The target is HI_0804, an uncharacterized protein from Haemophilus influenzae. Its site spans several strands, their neighbouring loops and a helical surface, and the binder is a nanobody of 121 residues.

Target sequence: MFTLPYYLPQNLNKCIISESKTLEKNSLIYAQGEKPKEFYFLKQGLVGLYHSLENGKETLTRLYHANEYFGFRTIFSETSYHCSAKVLMEADIVRIFPGNHANFIANNPDFSCYLMKQLSNELLMQNTE

Starting nanobody: QVQLVESGGGLVQPGGSLRLSCAASGFTFSKYTFYWVRQPPGKGLEWVSGIIAINGKKIYADSVEGRFTIIRDNDKKMVYLQMTSLKTEDTAVYYCAKGSSEYGGGELEYEGQGTQVTVSS

The two are predicted to dock like this:
Amino acid sequence: MFTLPYYLPQNLNKCIISESKTLEKNSLIYAQGEKPKEFYFLKQGLVGLYHSLENGKETLTRLYHANEYFGFRTIFSETSYHCSAKVLMEADIVRIFPGNHANFIANNPDFSCYLMKQLSNELLMQNTE
Amino acid sequence: QVQLVESGGGLVQPGGSLRLSCAASGFTFSKYTFYWVRQPPGKGLEWVSGIIAINGKKIYADSVEGRFTIIRDNDKKMVYLQMTSLKTEDTAVYYCAKGSSEYGGGELEYEGQGTQVTVSS
Repeated sequence: MFTLPYYLPQNLNKCIISESKTLEKNSLIYAQGEKPKEFYFLKQGLVGLYHSLENGKETLTRLYHANEYFGFRTIFSETSYHCSAKVLMEADIVRIFPGNHANFIANNPDFSCYLMKQLSNELLMQNTE
Repeated sequence: QVQLVESGGGLVQPGGSLRLSCAASGFTFSKYTFYWVRQPPGKGLEWVSGIIAINGKKIYADSVEGRFTIIRDNDKKMVYLQMTSLKTEDTAVYYCAKGSSEYGGGELEYEGQGTQVTVSS
């Protein structure tokens, strides 16, 4: 059962949206420690987020599949990426360049509510129910 | 509260089969995507398989495609991993995990101790 329709990138205002690009397995989308300039919409495929451990090993922490956004948490918190994003199954991605973050949020209130609901539900389901 | 309890691991020879089970409780089972992830000796977690909540689509890592099958039973609140044609590189602790987002992915949540699968001749 679906709770809400997702938002498509072409409906976003005050941002630059790339054409879809196909990335092969094992491609690196962004690296831990980089400053975010953009966030992503996954049209097809699978993306894994990996955190580098102190012993030099990497561990999988998050997965995103088709019709999900990723990379938006760090861009809006204005911190460096905490994880590297790697392609696990051949992926079609759209890159979204929001520019000034406050201006982007102000011009995309419904999308911002959508993202906020995703984050809030995740936190509530983990700890309170 | 959230519990994911894995079982069914063991010692097998190459070419053998095992069926892993994951019993879930403490949350609305049908709303979440489930994954099998594994931790090989001395390495971090790697993704093995998933069954997507929205459409029931099954997805597999290339290394296990055609050999492993993920199964979801909403009535029993169980997730299974049917493994066949096992190889030594499949040796790992296997964890049942769910995505943190309803109907989506997100942070991997795994609460169990995992179940050890050892493939050796």

Residues are numbered sequentially along each chain, not by an antibody scheme. All structures here are predicted, and every binding outcome is computed from them rather than measured.

At the start, binder Leu45, Gly106 and Leu108 form backbone hydrogen bonds with target Leu60, Leu63 and Thr61, respectively, while binder Trp47 covers a hydrophobic patch. Each step mutates the template, meaning the best nanobody so far.

## Step 1: Ile54Arg and Glu107Arg

The thing to know about Ile54Arg with Glu107Arg is that the pair strengthens the predicted interaction. Binder position 107 trades a salt bridge with target Arg62 for one with Glu122, despite now placing like charges close together. Binder Arg54 only brushes target Phe2, where isoleucine packed. Neither mutation can be credited alone, and both enter the template.

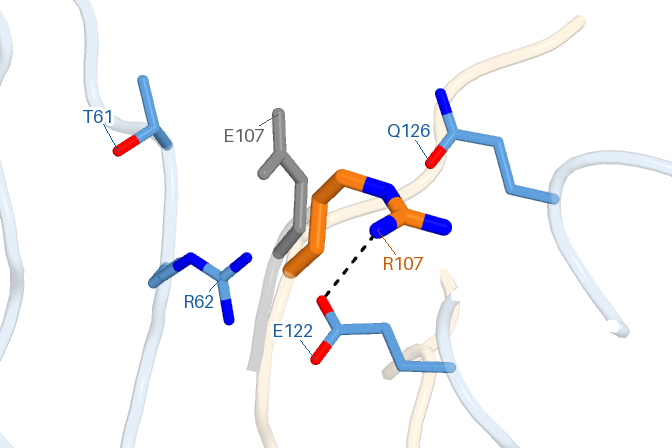
Glu107Arg, with the old side chain gray, the new one orange, and target Thr61, Arg62, Glu122 and Gln126 blue. In every panel, a dashed line is a polar contact in that particular model; the text follows the consensus of the predictions, so the two can differ.

## Step 2: Gly105Lys

Consider Gly105Lys, which badly hurts predicted binding. The glycine backbone hydrogen-bonds to target Glu68, whereas the lysine variant cannot be placed reliably. Lysine might seem suited to an acidic neighbour, but the loop probably needs glycine's small size or flexibility. The template stands.

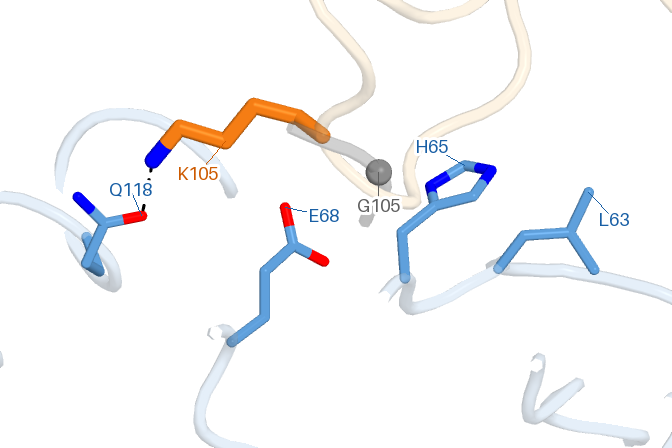
Gly105Lys beside target Leu63, His65, Glu68 and Gln118.

## Step 3: Thr33Asn

With Thr33Asn in place, the binder is predicted to outperform the template, and the mutation is kept. Both side chains merely graze target His65, so local contacts do not explain the gain. Elsewhere, binder Val37 and Leu45 gain contacts along target residues 58 to 60, suggesting a small shift in seating.

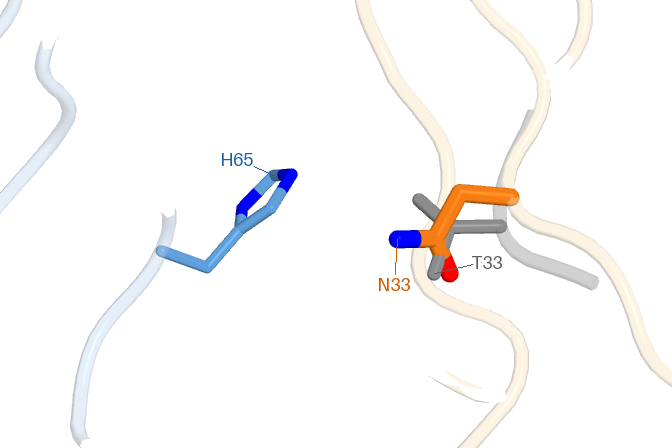
Thr33Asn near target His65.

## Step 4: Ile59Gln and Gly106Leu

Binding after Ile59Gln and Gly106Leu is predicted to be greatly reduced. In the template, Ile59 rests on target Leu46 and Met89, and Gly106 pairs with the backbone of target Leu63. The variant has no dependable pose and is dropped. Lost hydrophobic packing, a crowded loop or both could be responsible.

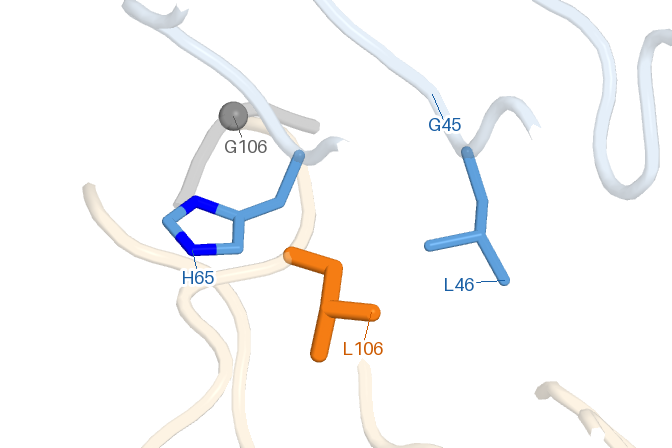
Gly106Leu, with the old binder laid onto the new pose, near target Gly45, Leu46 and His65.

## Step 5: Glu102Pro

In the modelled complex, Glu102Pro is an affinity-neutral change. The glutamate has no steady partner, while proline lies against target Met125. Binder Ile52 meanwhile loses its contact with target His65, so gains and losses may cancel. The template keeps Glu102.

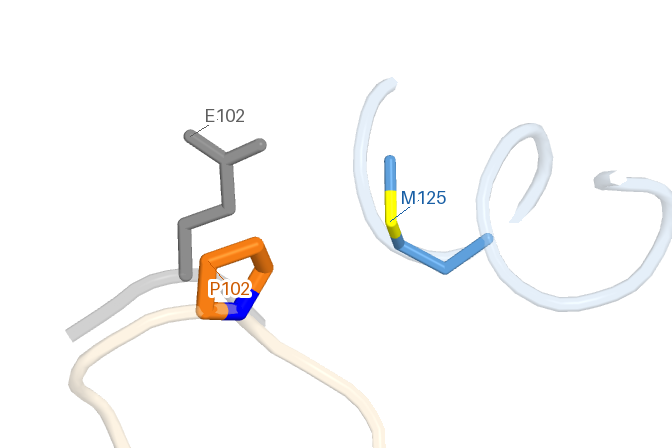
Glu102Pro beside target Met125.

## Step 6: Ile52Phe and Arg107Ala

With Ile52Phe and Arg107Ala, computed binding goes down sharply. Phenylalanine meets target His65, as isoleucine does. Alanine touches target Arg62 and Glu122 but cannot form arginine's salt bridge. The missing charge is a plausible cause, although the bulkier ring may contribute. Neither mutation is kept.

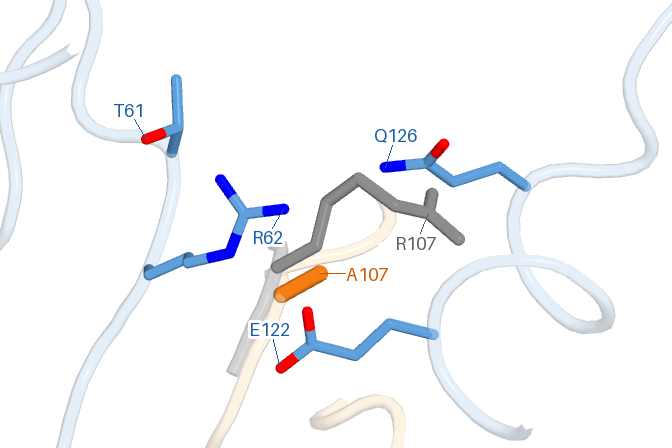
Arg107Ala among target Thr61, Arg62, Glu122 and Gln126.

## Step 7: Ile52Tyr and Arg107Glu

The point about Ile52Tyr with Arg107Glu is that the pair greatly weakens the modelled interaction. Tyrosine retains contact with target His65. Glutamate gives up the bridge to target Glu122 for bridges to Arg62 and Arg73, which look favourable yet do not rescue the variant. Either mutation could be at fault, and the template stands.

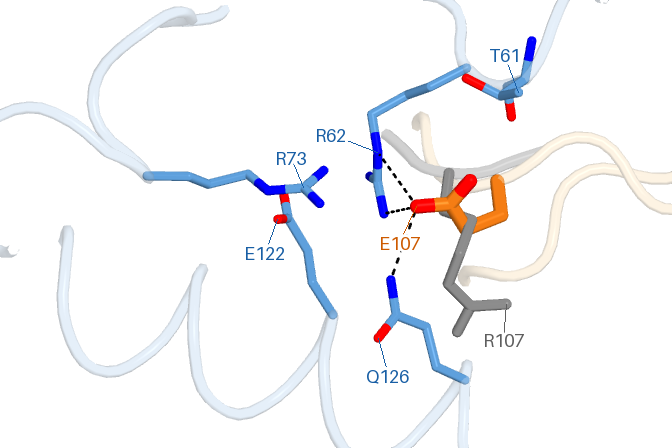
Arg107Glu among target Arg62, Arg73, Glu122 and Gln126.

## Step 8: Gly106Glu

Take Gly106Glu, which leaves predicted binding about the same. The backbone pairing with target Leu63 survives, and the new carboxylate hydrogen-bonds to target His65, while binder Tyr35 and Ile52 lose their packing against that histidine. The position can evidently hold a side chain, but the template retains glycine.

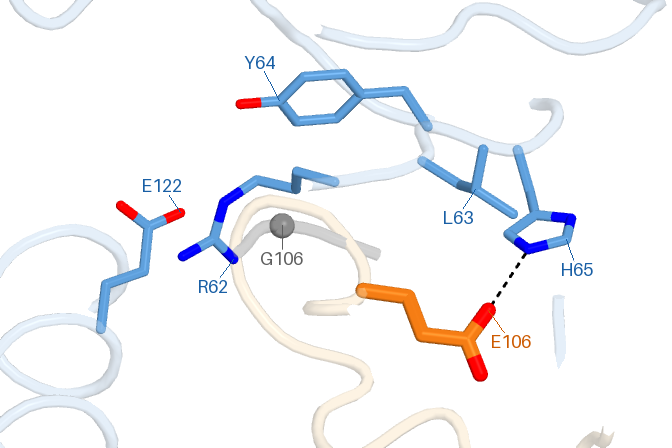
Gly106Glu beside target Arg62, Leu63, Tyr64 and His65.

## Step 9: Arg107Asp

With Arg107Asp in place, the binder falls far below the template in predicted binding. Aspartate bridges to target Arg62 and Arg73 and hydrogen-bonds to Gln126, but the link to Glu122 disappears. Binder Val37 and Leu45 also lose packing on the target strand, so the new pairing may pull the nanobody into a poorer seat. Arg107 stays.

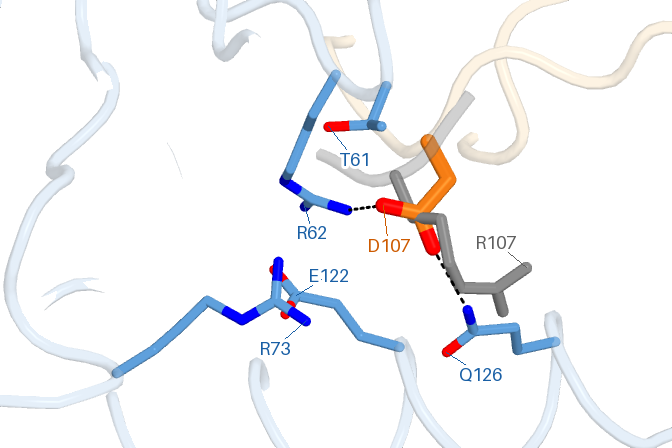
Arg107Asp among target Arg62, Arg73, Glu122 and Gln126.

## Step 10: Gly104Val

Binding after Gly104Val is expected to be much reduced. Glycine only skims target Glu68, whereas valine presses against target Gln118, and binder Arg107 loses its salt bridge. A branched, nonpolar side chain may fit poorly in these polar surroundings. The template is unchanged.

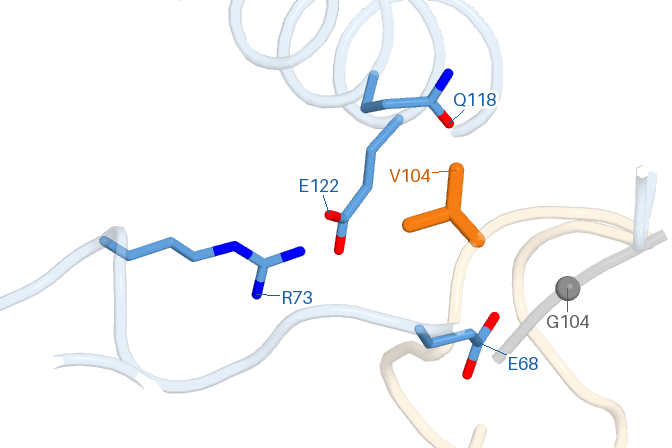
Gly104Val near target Glu68, Arg73, Gln118 and Glu122.

## Step 11: Arg107Asp and Glu109Asp

In the modelled complex, Arg107Asp with Glu109Asp is a strongly affinity-reducing change. Binder Asp107 again turns from target Glu122 to bridge Arg62 and Arg73, while position 109 has no lasting contact in either form. Arg107Asp alone is enough for a loss of this order. Both mutations are set aside.

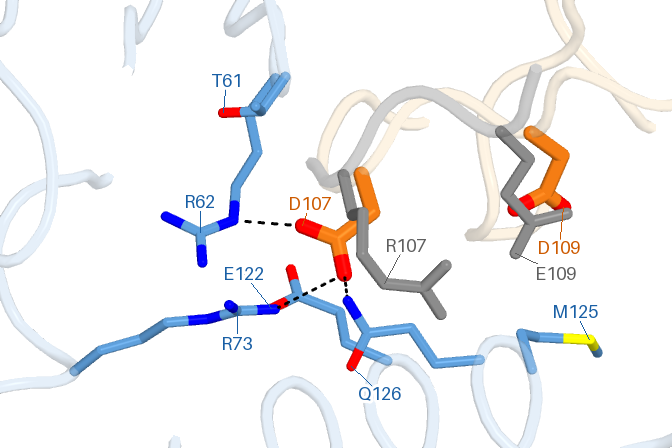
Arg107Asp and Glu109Asp with target Arg62, Arg73, Glu122, Met125 and Gln126.

## Step 12: Leu108Asn

With Leu108Asn, predicted binding goes down steeply. The leucine lies across target residues 60 to 63 and pairs its backbone with Thr61. With the polar asparagine, no trustworthy pose emerges, which suggests that leucine serves as a hydrophobic anchor. It remains in the template.

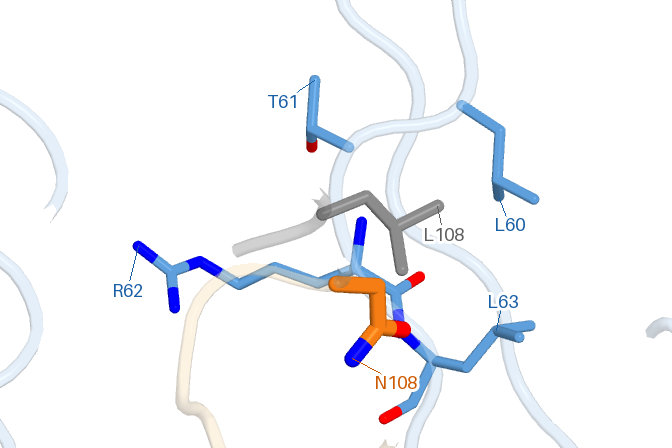
Leu108Asn with target Leu60, Thr61, Arg62 and Leu63.

## Step 13: Leu108Gln

The thing to know about Leu108Gln is that it severely weakens the predicted interaction. Glutamine is longer than asparagine, yet the binder's placement is again uncertain. The likely failing of both is an amide where target Leu60 and Leu63 favour hydrocarbon. Leucine is retained.

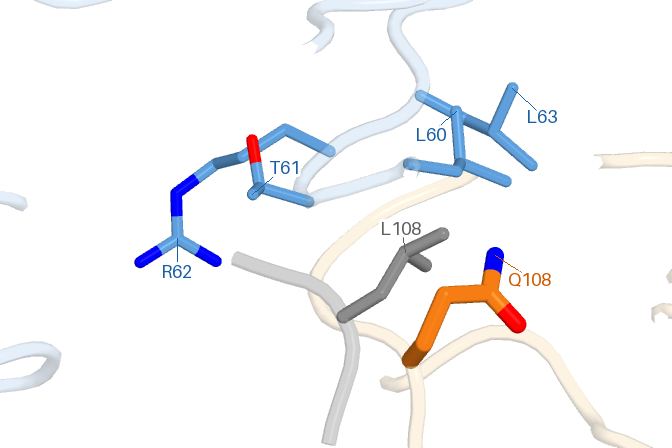
Leu108Gln with target Leu60, Thr61, Arg62 and Leu63.

## Step 14: Arg107Lys

Consider Arg107Lys, which makes little difference to computed binding. Lysine lies against target Arg62, Glu122 and Gln126, and its backbone hydrogen-bonds to Glu122, without arginine's salt bridge. A long, positive side chain thus seems to matter more than that particular bridge. The template keeps arginine.

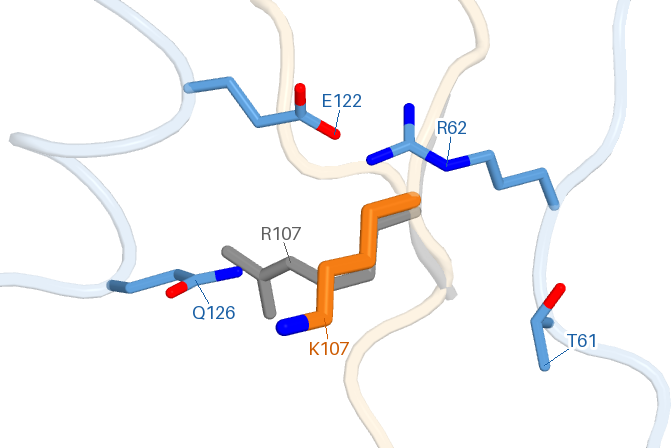
Arg107Lys among target Thr61, Arg62, Glu122 and Gln126.

## Step 15: Gly104Arg

With Gly104Arg in place, the binder is predicted to outperform the template, and replaces it. Where glycine scarcely reaches the target, arginine lies against target Gln118 and hydrogen-bonds to it. Binder Arg107 loses its salt bridge here too, so that loss alone cannot explain the valine result. Arginine's flexibility and polar tip probably make the difference.

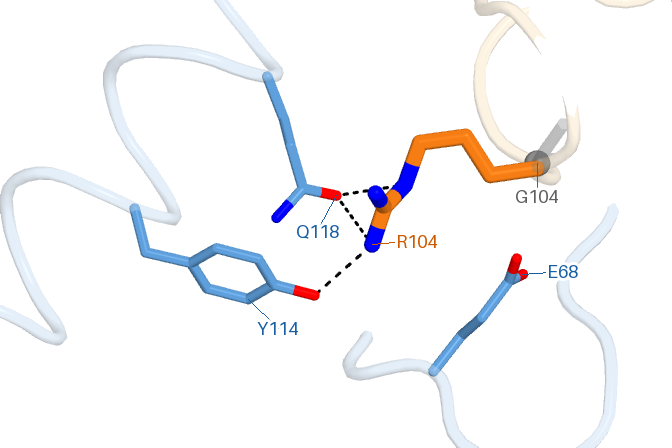
Gly104Arg near target Glu68, Tyr114 and Gln118.

## Step 16: Arg54Ile and Tyr103Met

Binding after Arg54Ile and Tyr103Met is predicted to be reduced. In the current template, Arg54 touches target Phe2 and hydrogen-bonds to its backbone, while isoleucine keeps only the packing. Binder Tyr103 also rests on Phe2, but methionine meets target Met1 instead. Either change could loosen the hold on the target's N-terminal end, and neither is kept.

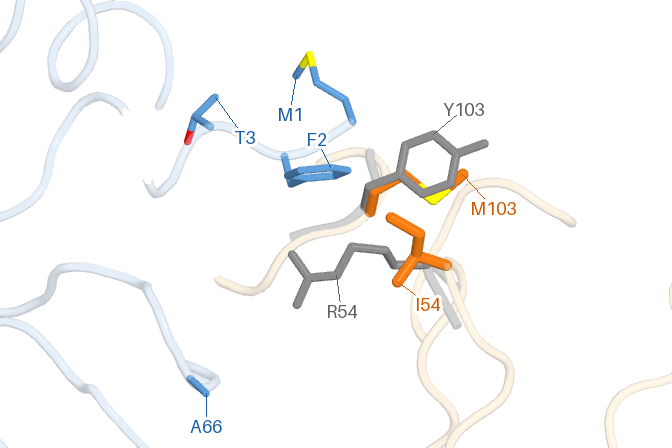
Arg54Ile and Tyr103Met with target Met1, Phe2, Thr3 and Ala66.

## Step 17: Arg107Asp

On the template carrying Arg104, Arg107Asp is predicted to be strongly affinity-reducing. Hydrogen bonds to target Glu122 give way to salt bridges with Arg62 and Arg73. Binder Val37 and Leu45 again lose strand packing, and a new bridge from binder Arg104 to target Glu68 does not compensate. The mutation is rejected.

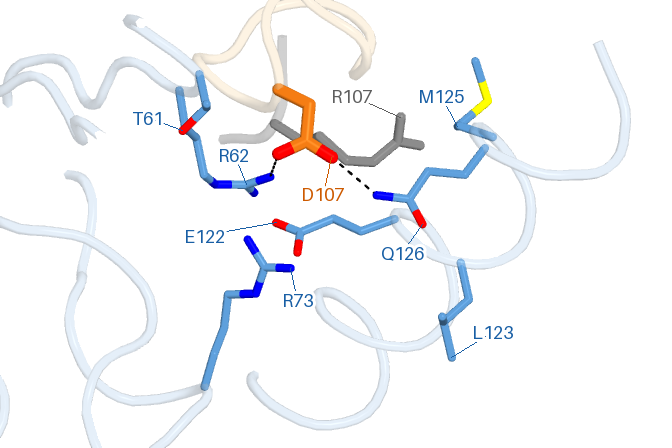
Arg107Asp among target Arg62, Arg73, Glu122 and Gln126.

## The resulting design

The best design overall carries Thr33Asn, Ile54Arg, Gly104Arg and Glu107Arg, and its predicted binding is far better than that of the start.

Final nanobody: QVQLVESGGGLVQPGGSLRLSCAASGFTFSKYNFYWVRQPPGKGLEWVSGIIARNGKKIYADSVEGRFTIIRDNDKKMVYLQMTSLKTEDTAVYYCAKGSSEYRGGRLEYEGQGTQVTVSS

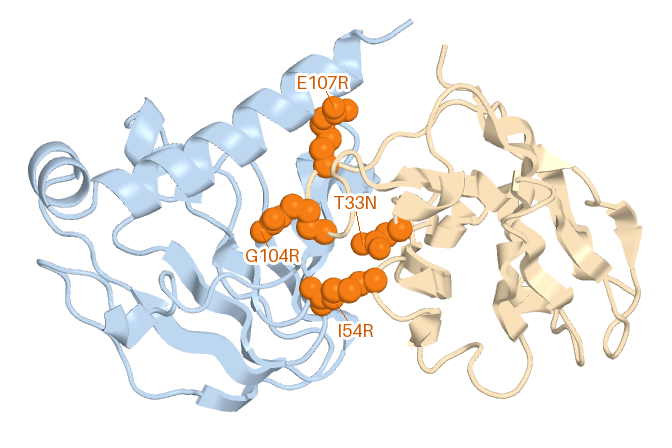
The final complex, with the target pale blue, the binder pale orange and side chains that differ from the start as orange spheres.

The predictions favour a binder that follows the target strand from Glu58 to Leu63, with backbone hydrogen bonds from binder positions 45, 106 and 108. Nonpolar side chains support that pairing: binder Leu108 and Val37 lie on the strand, while Trp47 and Ile59 cover target Leu46 and Met89.

Around this core, they favour glycine at binder position 105, arginine or lysine at 107 facing target Glu122, and arginine at 104 reaching target Gln118. Binder Arg54 and Tyr103, beside target Phe2, are supported only by paired mutations, and binder Asn33 helps for no clear local reason.

The binder changes to avoid are an amide at 108, lysine at 105, valine at 104 and aspartate at 107. Glutamate or alanine at 107, aromatic rings at 52, glutamine at 59 and leucine at 106 are also suspect, though none is isolated. Salt bridges from position 107 to target Arg62 and Arg73 look attractive, but every variant that forms both is predicted to bind far worse.